# Fitting a nanobody to ribosomal protein eL18

A surface that mixes charged and nonpolar groups poses a chemical problem: covering nonpolar atoms releases water, but burying a charge without a partner costs energy. Here that surface belongs to large ribosomal subunit protein eL18 from an unclassified Candidatus Micrarchaeota, and the binder is a nanobody. Nothing here has been made or tested, and all structures and binding effects are predictions.

Target sequence: MVKKGPENIQTRKLAANLEATGRKNKSGLWERVASILNKPSRSRCEVNLDRLDKITKEGDTAVVAGKILGNGALTHKLTIAYWKASASALEKIKASGSKAMTLAEMAEKNPKGSKTILVK

Starting nanobody: QVQLVESGGGLVQAGGSLRLSCAASGSDFDLLNFGWYRQAPGKQRELVAAIDTDGGTNYADSVKGRFTLSRDNAKNTVYLQMNSLKPEDTAVYYCNVMTSRDYWGQGTQVTVSS

Numbering runs sequentially along each chain, without an antibody scheme. Every swap is in the binder, and each mutant is compared with the parent, the best design so far. The first parent has no reliable docked position.

## Asn33 to Tyr

Q: Is Asn33 to Tyr, in CDR1, predicted to weaken or strengthen binding?

A: Weaken it. An aromatic ring offers more surface than the small amide, but neither version docks convincingly, so no contacts explain the drop.

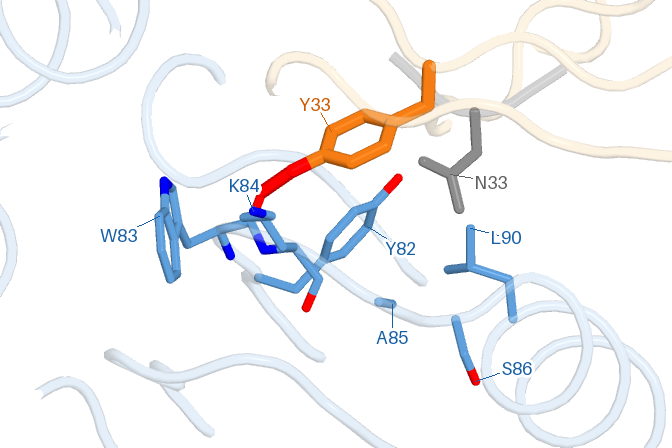
Asn33 to Tyr near target Tyr82, Trp83 and Leu90, with the old side chain gray, the new one orange and target residues blue. Throughout, dashed lines are the polar contacts of just the one model drawn; the text goes by what most predictions agree on, which may be fewer bonds.

## Leu31 to Lys

Q: Can I order Leu31 to Lys, in CDR1, without expecting to lose binding?

A: No, predicted binding drops. A positive charge replaces a nonpolar branch, but the placement stays uncertain and the cause is unclear. Leu31 remains.

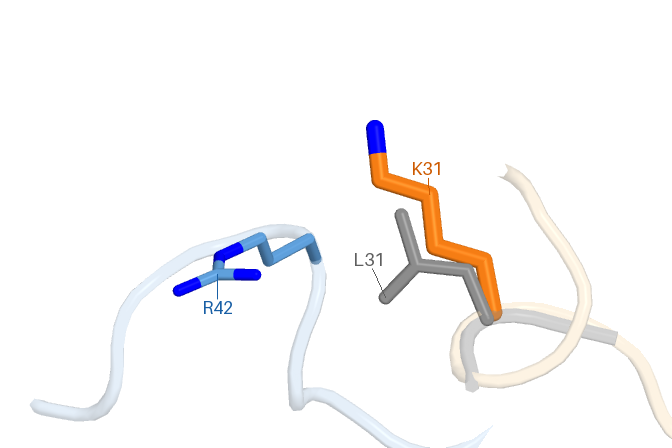
Leu31 to Lys near target Arg42, with the old binder overlaid on the new pose.

## Met98 to Arg

Q: Does Met98 to Arg, in CDR3, push predicted affinity up or down?

A: Down. Arginine is harder to bury than methionine, though without a trustworthy pose for either, that explanation is a guess. The parent stands.

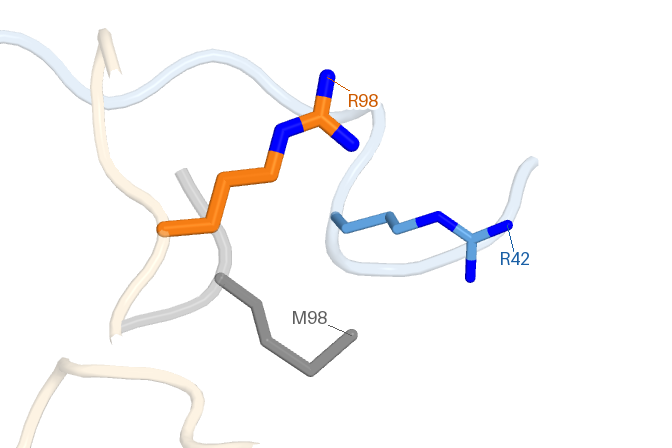
Met98 to Arg near target Arg42, with the old binder overlaid on the new pose.

## Asp52 to Trp, Gly56 to Tyr, Asn96 to Gln

Q: Should I expect Asp52 to Trp and Gly56 to Tyr in CDR2, with Asn96 to Gln in CDR3, to leave binding intact?

A: No, the prediction worsens. All three add bulk, yet the binder still finds no definite site, and their effects cannot be separated.

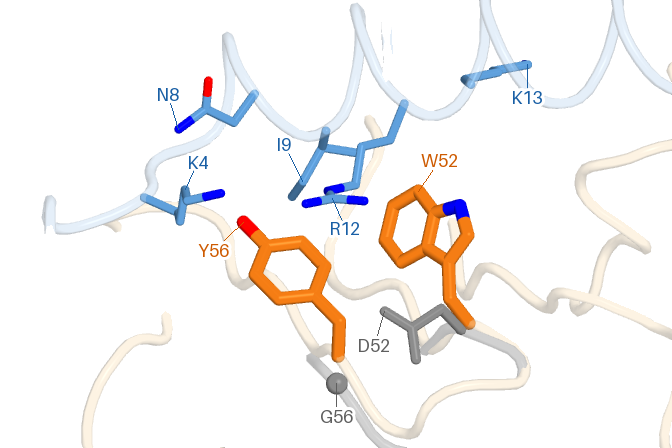
Asp52 to Trp and Gly56 to Tyr near target Asn8, Ile9 and Arg12, with the old binder overlaid on the new pose.

## Asn58 to Leu

Q: Is the CDR2 mutant Asn58 to Leu modelled as a tighter or looser binder?

A: Much tighter. A credible pose appears, with Leu58 resting against Glu91 on a target helix. Glutamate has a nonpolar stem beneath its charge, and leucine may cover it better than asparagine does. This mutant becomes the parent.

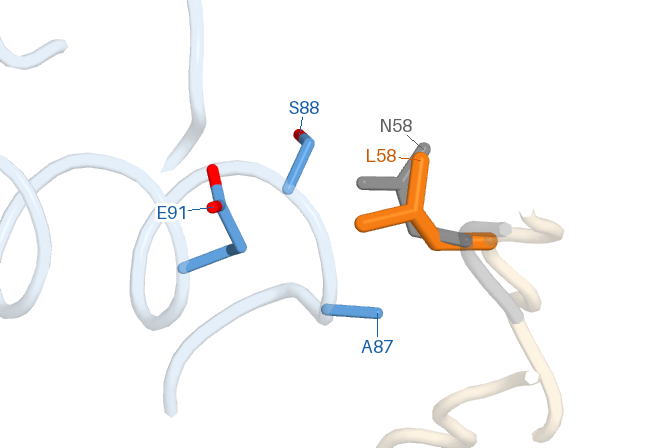
Asn58 to Leu beside target Ala87, Ser88 and Glu91.

## Asp28 to Ile, Gly56 to Leu, Arg101 to Asn

Q: Do Asp28 to Ile, Gly56 to Leu and Arg101 to Asn, one in each CDR, help or hurt predicted binding?

A: They hurt badly. In the parent, Asp28 grazes target Gln10, Gly56 grazes target Ala87, and Arg101 forms a salt bridge with target Glu105. The mutant loses its defined pose. Removing that charge pair or crowding the glycine position could contribute, but neither is isolated.

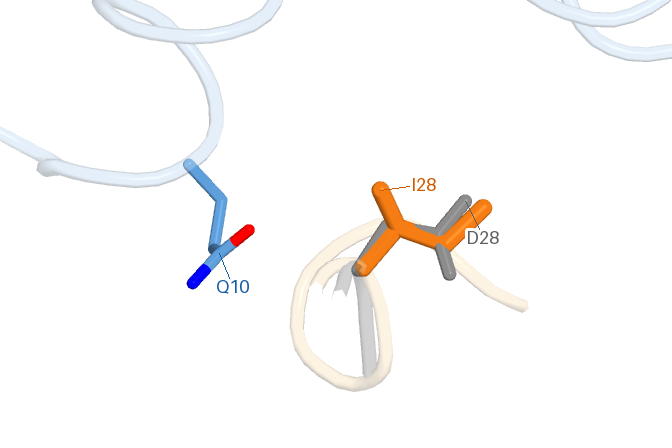
Asp28 to Ile near target Gln10, with the mutant overlaid on the earlier pose.

## Ser100 to Asn

Q: Does Ser100 to Asn, in CDR3, weaken or strengthen modelled binding?

A: It weakens it greatly. Ser100 makes a backbone-to-backbone hydrogen bond with Ala100 on a target strand and lies against target Met101. Asn100 keeps no lasting contact. The larger side chain probably prevents the backbones from approaching, so serine stays.

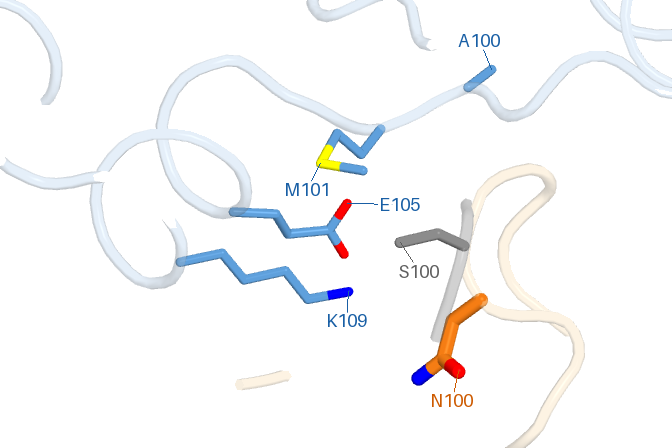
Ser100 to Asn near target Ala100, Met101 and Glu105.

## Ser27 to Asn

Q: Can I order Ser27 to Asn, in CDR1, and expect to keep binding?

A: Yes, predicted binding holds about steady. Ser27 has no persistent contact, whereas the backbone of Asn27 hydrogen-bonds to target Gln10. Binder Asp30 also gains contact with target Pro6 and a bond to the backbone of target Glu7. These may merely replace bonds to water, and the parent is kept.

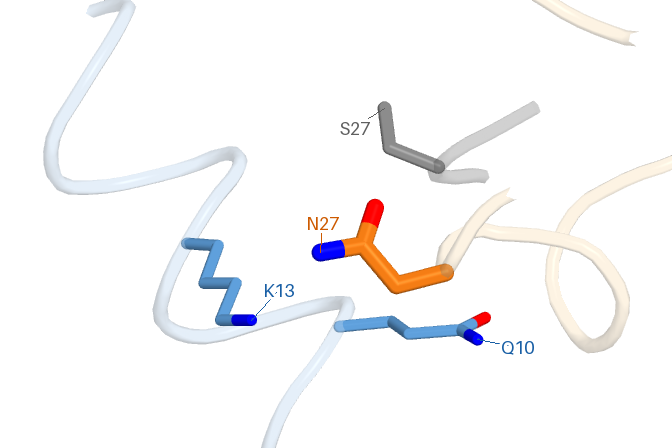
Ser27 to Asn near target Gln10 and Lys13.

## Asp30 to Thr, Leu31 to Gln, Thr99 to His

Q: Do Asp30 to Thr and Leu31 to Gln in CDR1, with Thr99 to His in CDR3, move predicted affinity up or down?

A: Up, although the contacts do not readily explain it. Thr30 gives up aspartate's contact with target Gln10, and Gln31 only brushes Gln10, where leucine covered both it and target Leu14. His99 trades threonine's hydrogen bond to target Glu105 for light contact with target Tyr82, Ala100, Met101 and Glu105.

Elsewhere, binder Leu47 settles against target Glu91, and binder Asp54 meets target Lys84 while nearing the like charge of target Glu7. Binder Asn33 loses its bond to the backbone of target Ala85. All three swaps carry forward, with no individual credit.

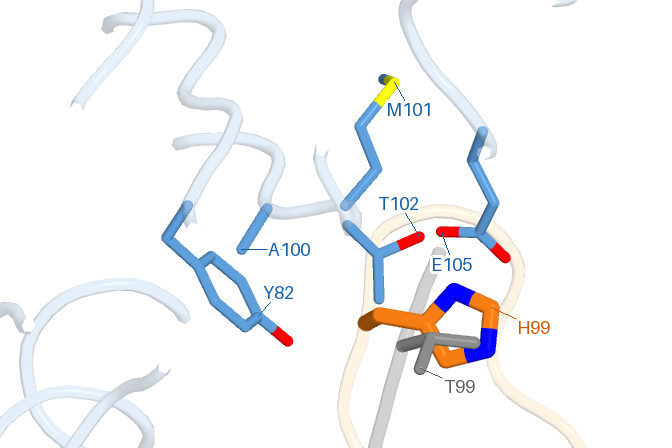
Thr99 to His among target Tyr82, Ala100, Met101 and Glu105.

## Asp28 to Leu

Q: Should I expect Asp28 to Leu, in CDR1, to leave binding intact or change it?

A: Change it for the worse, by prediction. Aspartate's faint contact with target Gln10 disappears, and a new hydrogen bond from binder Tyr37 to target Glu91 does not compensate. This position may prefer a polar group, so Asp28 stays.

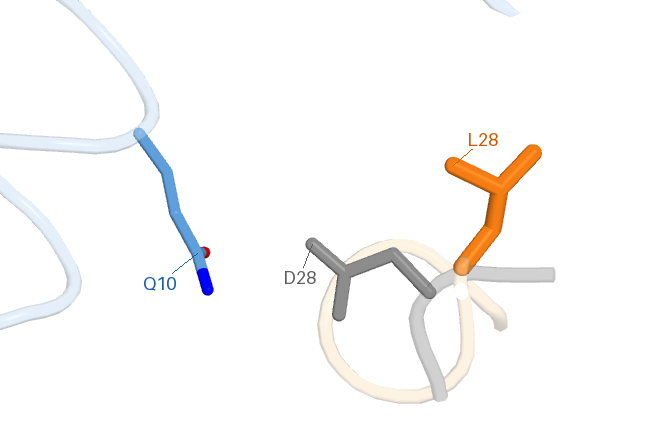
Asp28 to Leu near target Gln10.

## His99 to Phe

Q: Is the CDR3 mutant His99 to Phe computed to bind more tightly or more loosely?

A: More tightly. Histidine only skims the surface, while phenylalanine nestles against target Leu90, Ile93, Lys94 and Ala100. Those residues, including the lysine's carbon chain, form a nonpolar patch between helix and strand that plausibly suits a ring with no polar atoms. This mutant is the new parent.

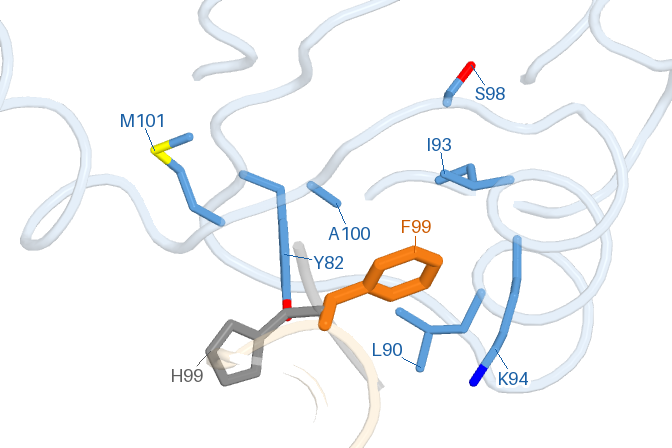
His99 to Phe beside target Leu90, Ile93, Lys94 and Ala100.

## Thr30 to Ser, Asp54 to Leu, Phe99 to His

Q: Do Thr30 to Ser, Asp54 to Leu and Phe99 to His, spanning all three CDRs, help or hurt the prediction?

A: They hurt greatly. Neither residue at position 30 holds the target. Asp54 forms salt bridges with target Lys67 and Lys84, whereas Leu54 just grazes target Glu7 and Lys67. His99 retains only a light touch on target Ala100, and binder Tyr37 loses its bond to target Lys94. Binder Ser100 regains its contacts with target Ala100 and Met101, but the lost charge pairs and ring packing probably outweigh them.

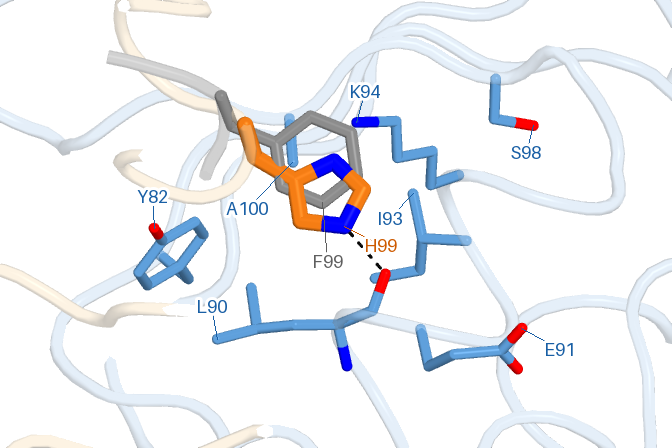
Phe99 to His near target Leu90, Ile93, Lys94 and Ala100.

## Thr30 to Ser

Q: Does Thr30 to Ser alone weaken or strengthen predicted binding?

A: Neither; it is about steady. Both side chains lack a stable contact, so the methyl group seems dispensable. This points to the other two swaps as the source of the previous drop. The parent keeps Thr30.

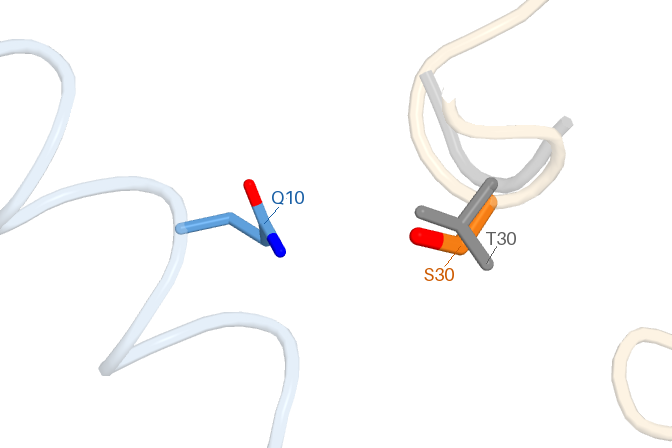
Thr30 to Ser near target Gln10.

## Asp28 to Leu, Thr30 to Ser, Gln31 to Leu

Q: Can I order Asp28 to Leu, Thr30 to Ser and Gln31 to Leu, all in CDR1, without risking binding?

A: No, predicted binding falls sharply. Leu28 lies against target Gln10 but loses the hydrogen bond Asp28 makes to it in this parent. Ser30 reaches target Glu7, and Leu31 adds target Leu14 to its Gln10 contact, while binder Leu47 leaves target Glu91. The extra CDR1 contact may come at the expense of fit elsewhere.

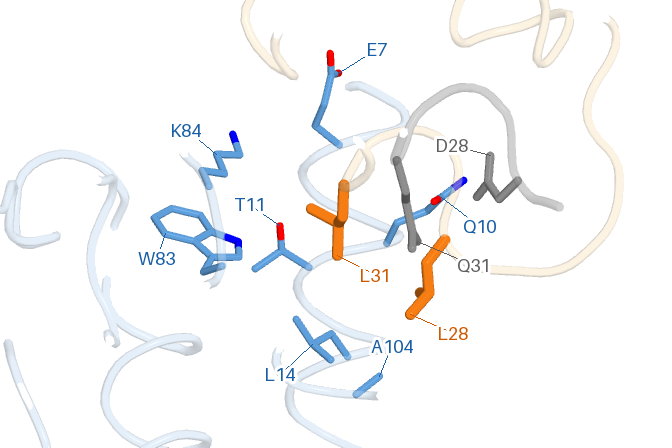
Gln31 to Leu and Asp28 to Leu near target Glu7, Gln10 and Leu14.

## Asp54 to Asn, Met98 to Lys, Phe99 to Asp

Q: Do Asp54 to Asn in CDR2, with Met98 to Lys and Phe99 to Asp in CDR3, push modelled affinity up or down?

A: Far down, and docking becomes unreliable. The swaps neutralize the partner of target Lys67 and Lys84, and put charges where Met98 and Phe99 cover target Leu90 and its neighbors. Any of these could be costly.

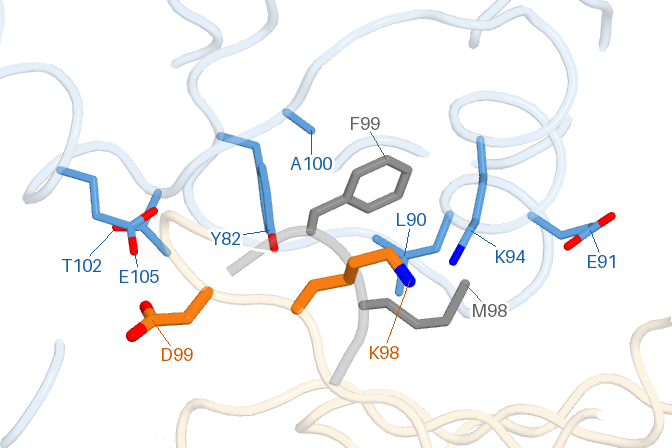
Phe99 to Asp and Met98 to Lys near target Leu90, Glu91 and Lys94, with the mutant overlaid on the earlier pose.

## Met98 to Gln

Q: Should I expect Met98 to Gln, in CDR3, to preserve binding or change it?

A: The prediction changes for the worse. Like methionine, glutamine contacts target Leu90. It also meets target Ala87 and hydrogen-bonds to that residue's backbone and to target Glu91.

The surrounding bonds rearrange, however. Binder Asn33 switches from target Tyr82 to the backbone of target Ala85, binder Asp52 trades the Ala87 backbone for a salt bridge with target Lys67, and binder Tyr37 releases target Lys94. Nonpolar methionine seems to fit this network better, and it stays.

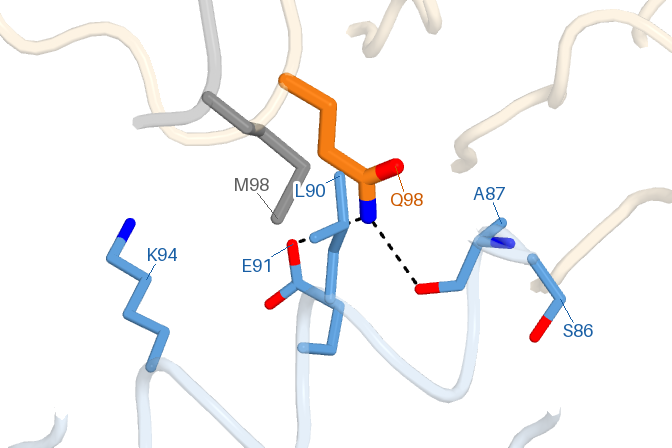
Met98 to Gln beside target Ala87, Leu90 and Glu91.

## Asp28 to Leu

Q: With Phe99 in the parent, is Asp28 to Leu predicted to bind more tightly or more loosely?

A: More loosely. Aspartate's hydrogen bond to target Gln10 is lost, and leucine finds no steady partner. The result on both parents suggests a real preference in the model for a polar group here.

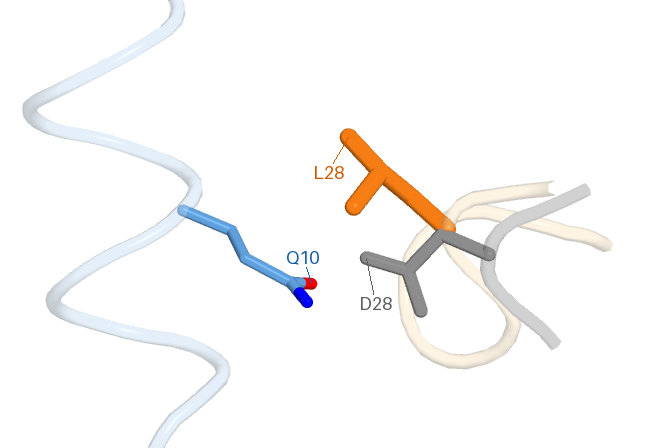
Asp28 to Leu near target Gln10.

## Ala50 to Phe, Met98 to Asp, Phe99 to Ile

Q: Do Ala50 to Phe in CDR2, with Met98 to Asp and Phe99 to Ile in CDR3, help or hurt computed binding?

A: They hurt severely, leaving no dependable pose. Ala50 sits just within reach of target Ala87, where a ring might crowd it. Aspartate brings charge toward target Leu90, and isoleucine may not fill phenylalanine's place. The blame cannot be divided.

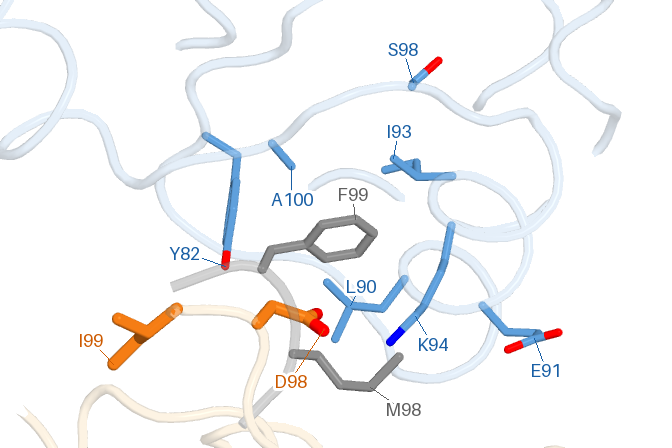
Phe99 to Ile and Met98 to Asp near target Leu90, Ile93 and Lys94, with the mutant overlaid on the earlier pose.

## Asp28 to Ile, Leu58 to Asn, Phe99 to Asn

Q: Do Asp28 to Ile, Leu58 to Asn and Phe99 to Asn, one per CDR, weaken or strengthen predicted binding?

A: They weaken it greatly. Ile28 loses the bond to target Gln10. Asn58 still contacts target Ala87 and Ser88, but hydrogen-bonds to target Glu91 where leucine lay against it. Asn99 abandons the nonpolar patch, only brushing target Tyr82, Ala100 and Thr102. Each swap removes a feature that earlier mutants suggest is useful.

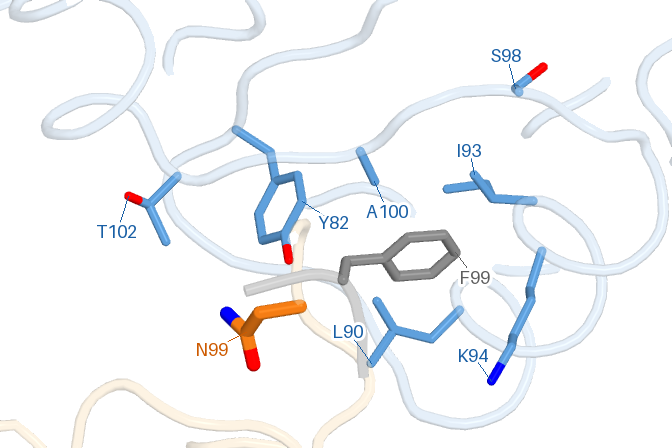
Phe99 to Asn near target Tyr82, Leu90, Ala100 and Thr102.

## What this target wants

The best design carries Asp30 to Thr, Leu31 to Gln, Asn58 to Leu and Thr99 to Phe. It has a confidently modelled interface and is predicted to bind far better than the start.

Final nanobody: QVQLVESGGGLVQAGGSLRLSCAASGSDFTQLNFGWYRQAPGKQRELVAAIDTDGGTLYADSVKGRFTLSRDNAKNTVYLQMNSLKPEDTAVYYCNVMFSRDYWGQGTQVTVSS

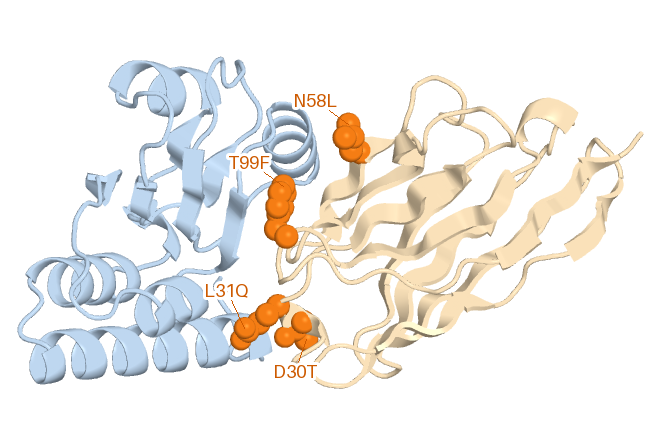
The final complex, with the target pale blue, the binder pale orange and side chains that differ from the start as orange spheres.

The predictions favor a nonpolar center: binder Phe99 on target Leu90, Ile93, Lys94 and Ala100, Met98 on target Leu90, and Leu58 along target Ala87, Ser88 and Glu91. Framework Leu47 also rests on that glutamate.

Around this center, they favor matched polar groups. Binder Asp28 bonds to target Gln10, and a small Ser100 bonds to target Glu105. Binder Asp54 pairs with target Lys67 and Lys84, Asn33 bonds to target Tyr82, and Asp52 to the backbone of target Ala87. Binder Tyr37, Asn96 and Asp102 all engage target Lys94. Support for these positions beyond 28 and 100 comes mainly from modelled contacts and combined swaps.

The predictions disfavor polar or charged replacements for Met98 and Phe99, nonpolar replacements for Asp28, and enlarging Ser100 to asparagine. Position 30 accepts either threonine or serine. Additional hydrogen bonds alone do not ensure better predicted binding, especially when they displace existing ones.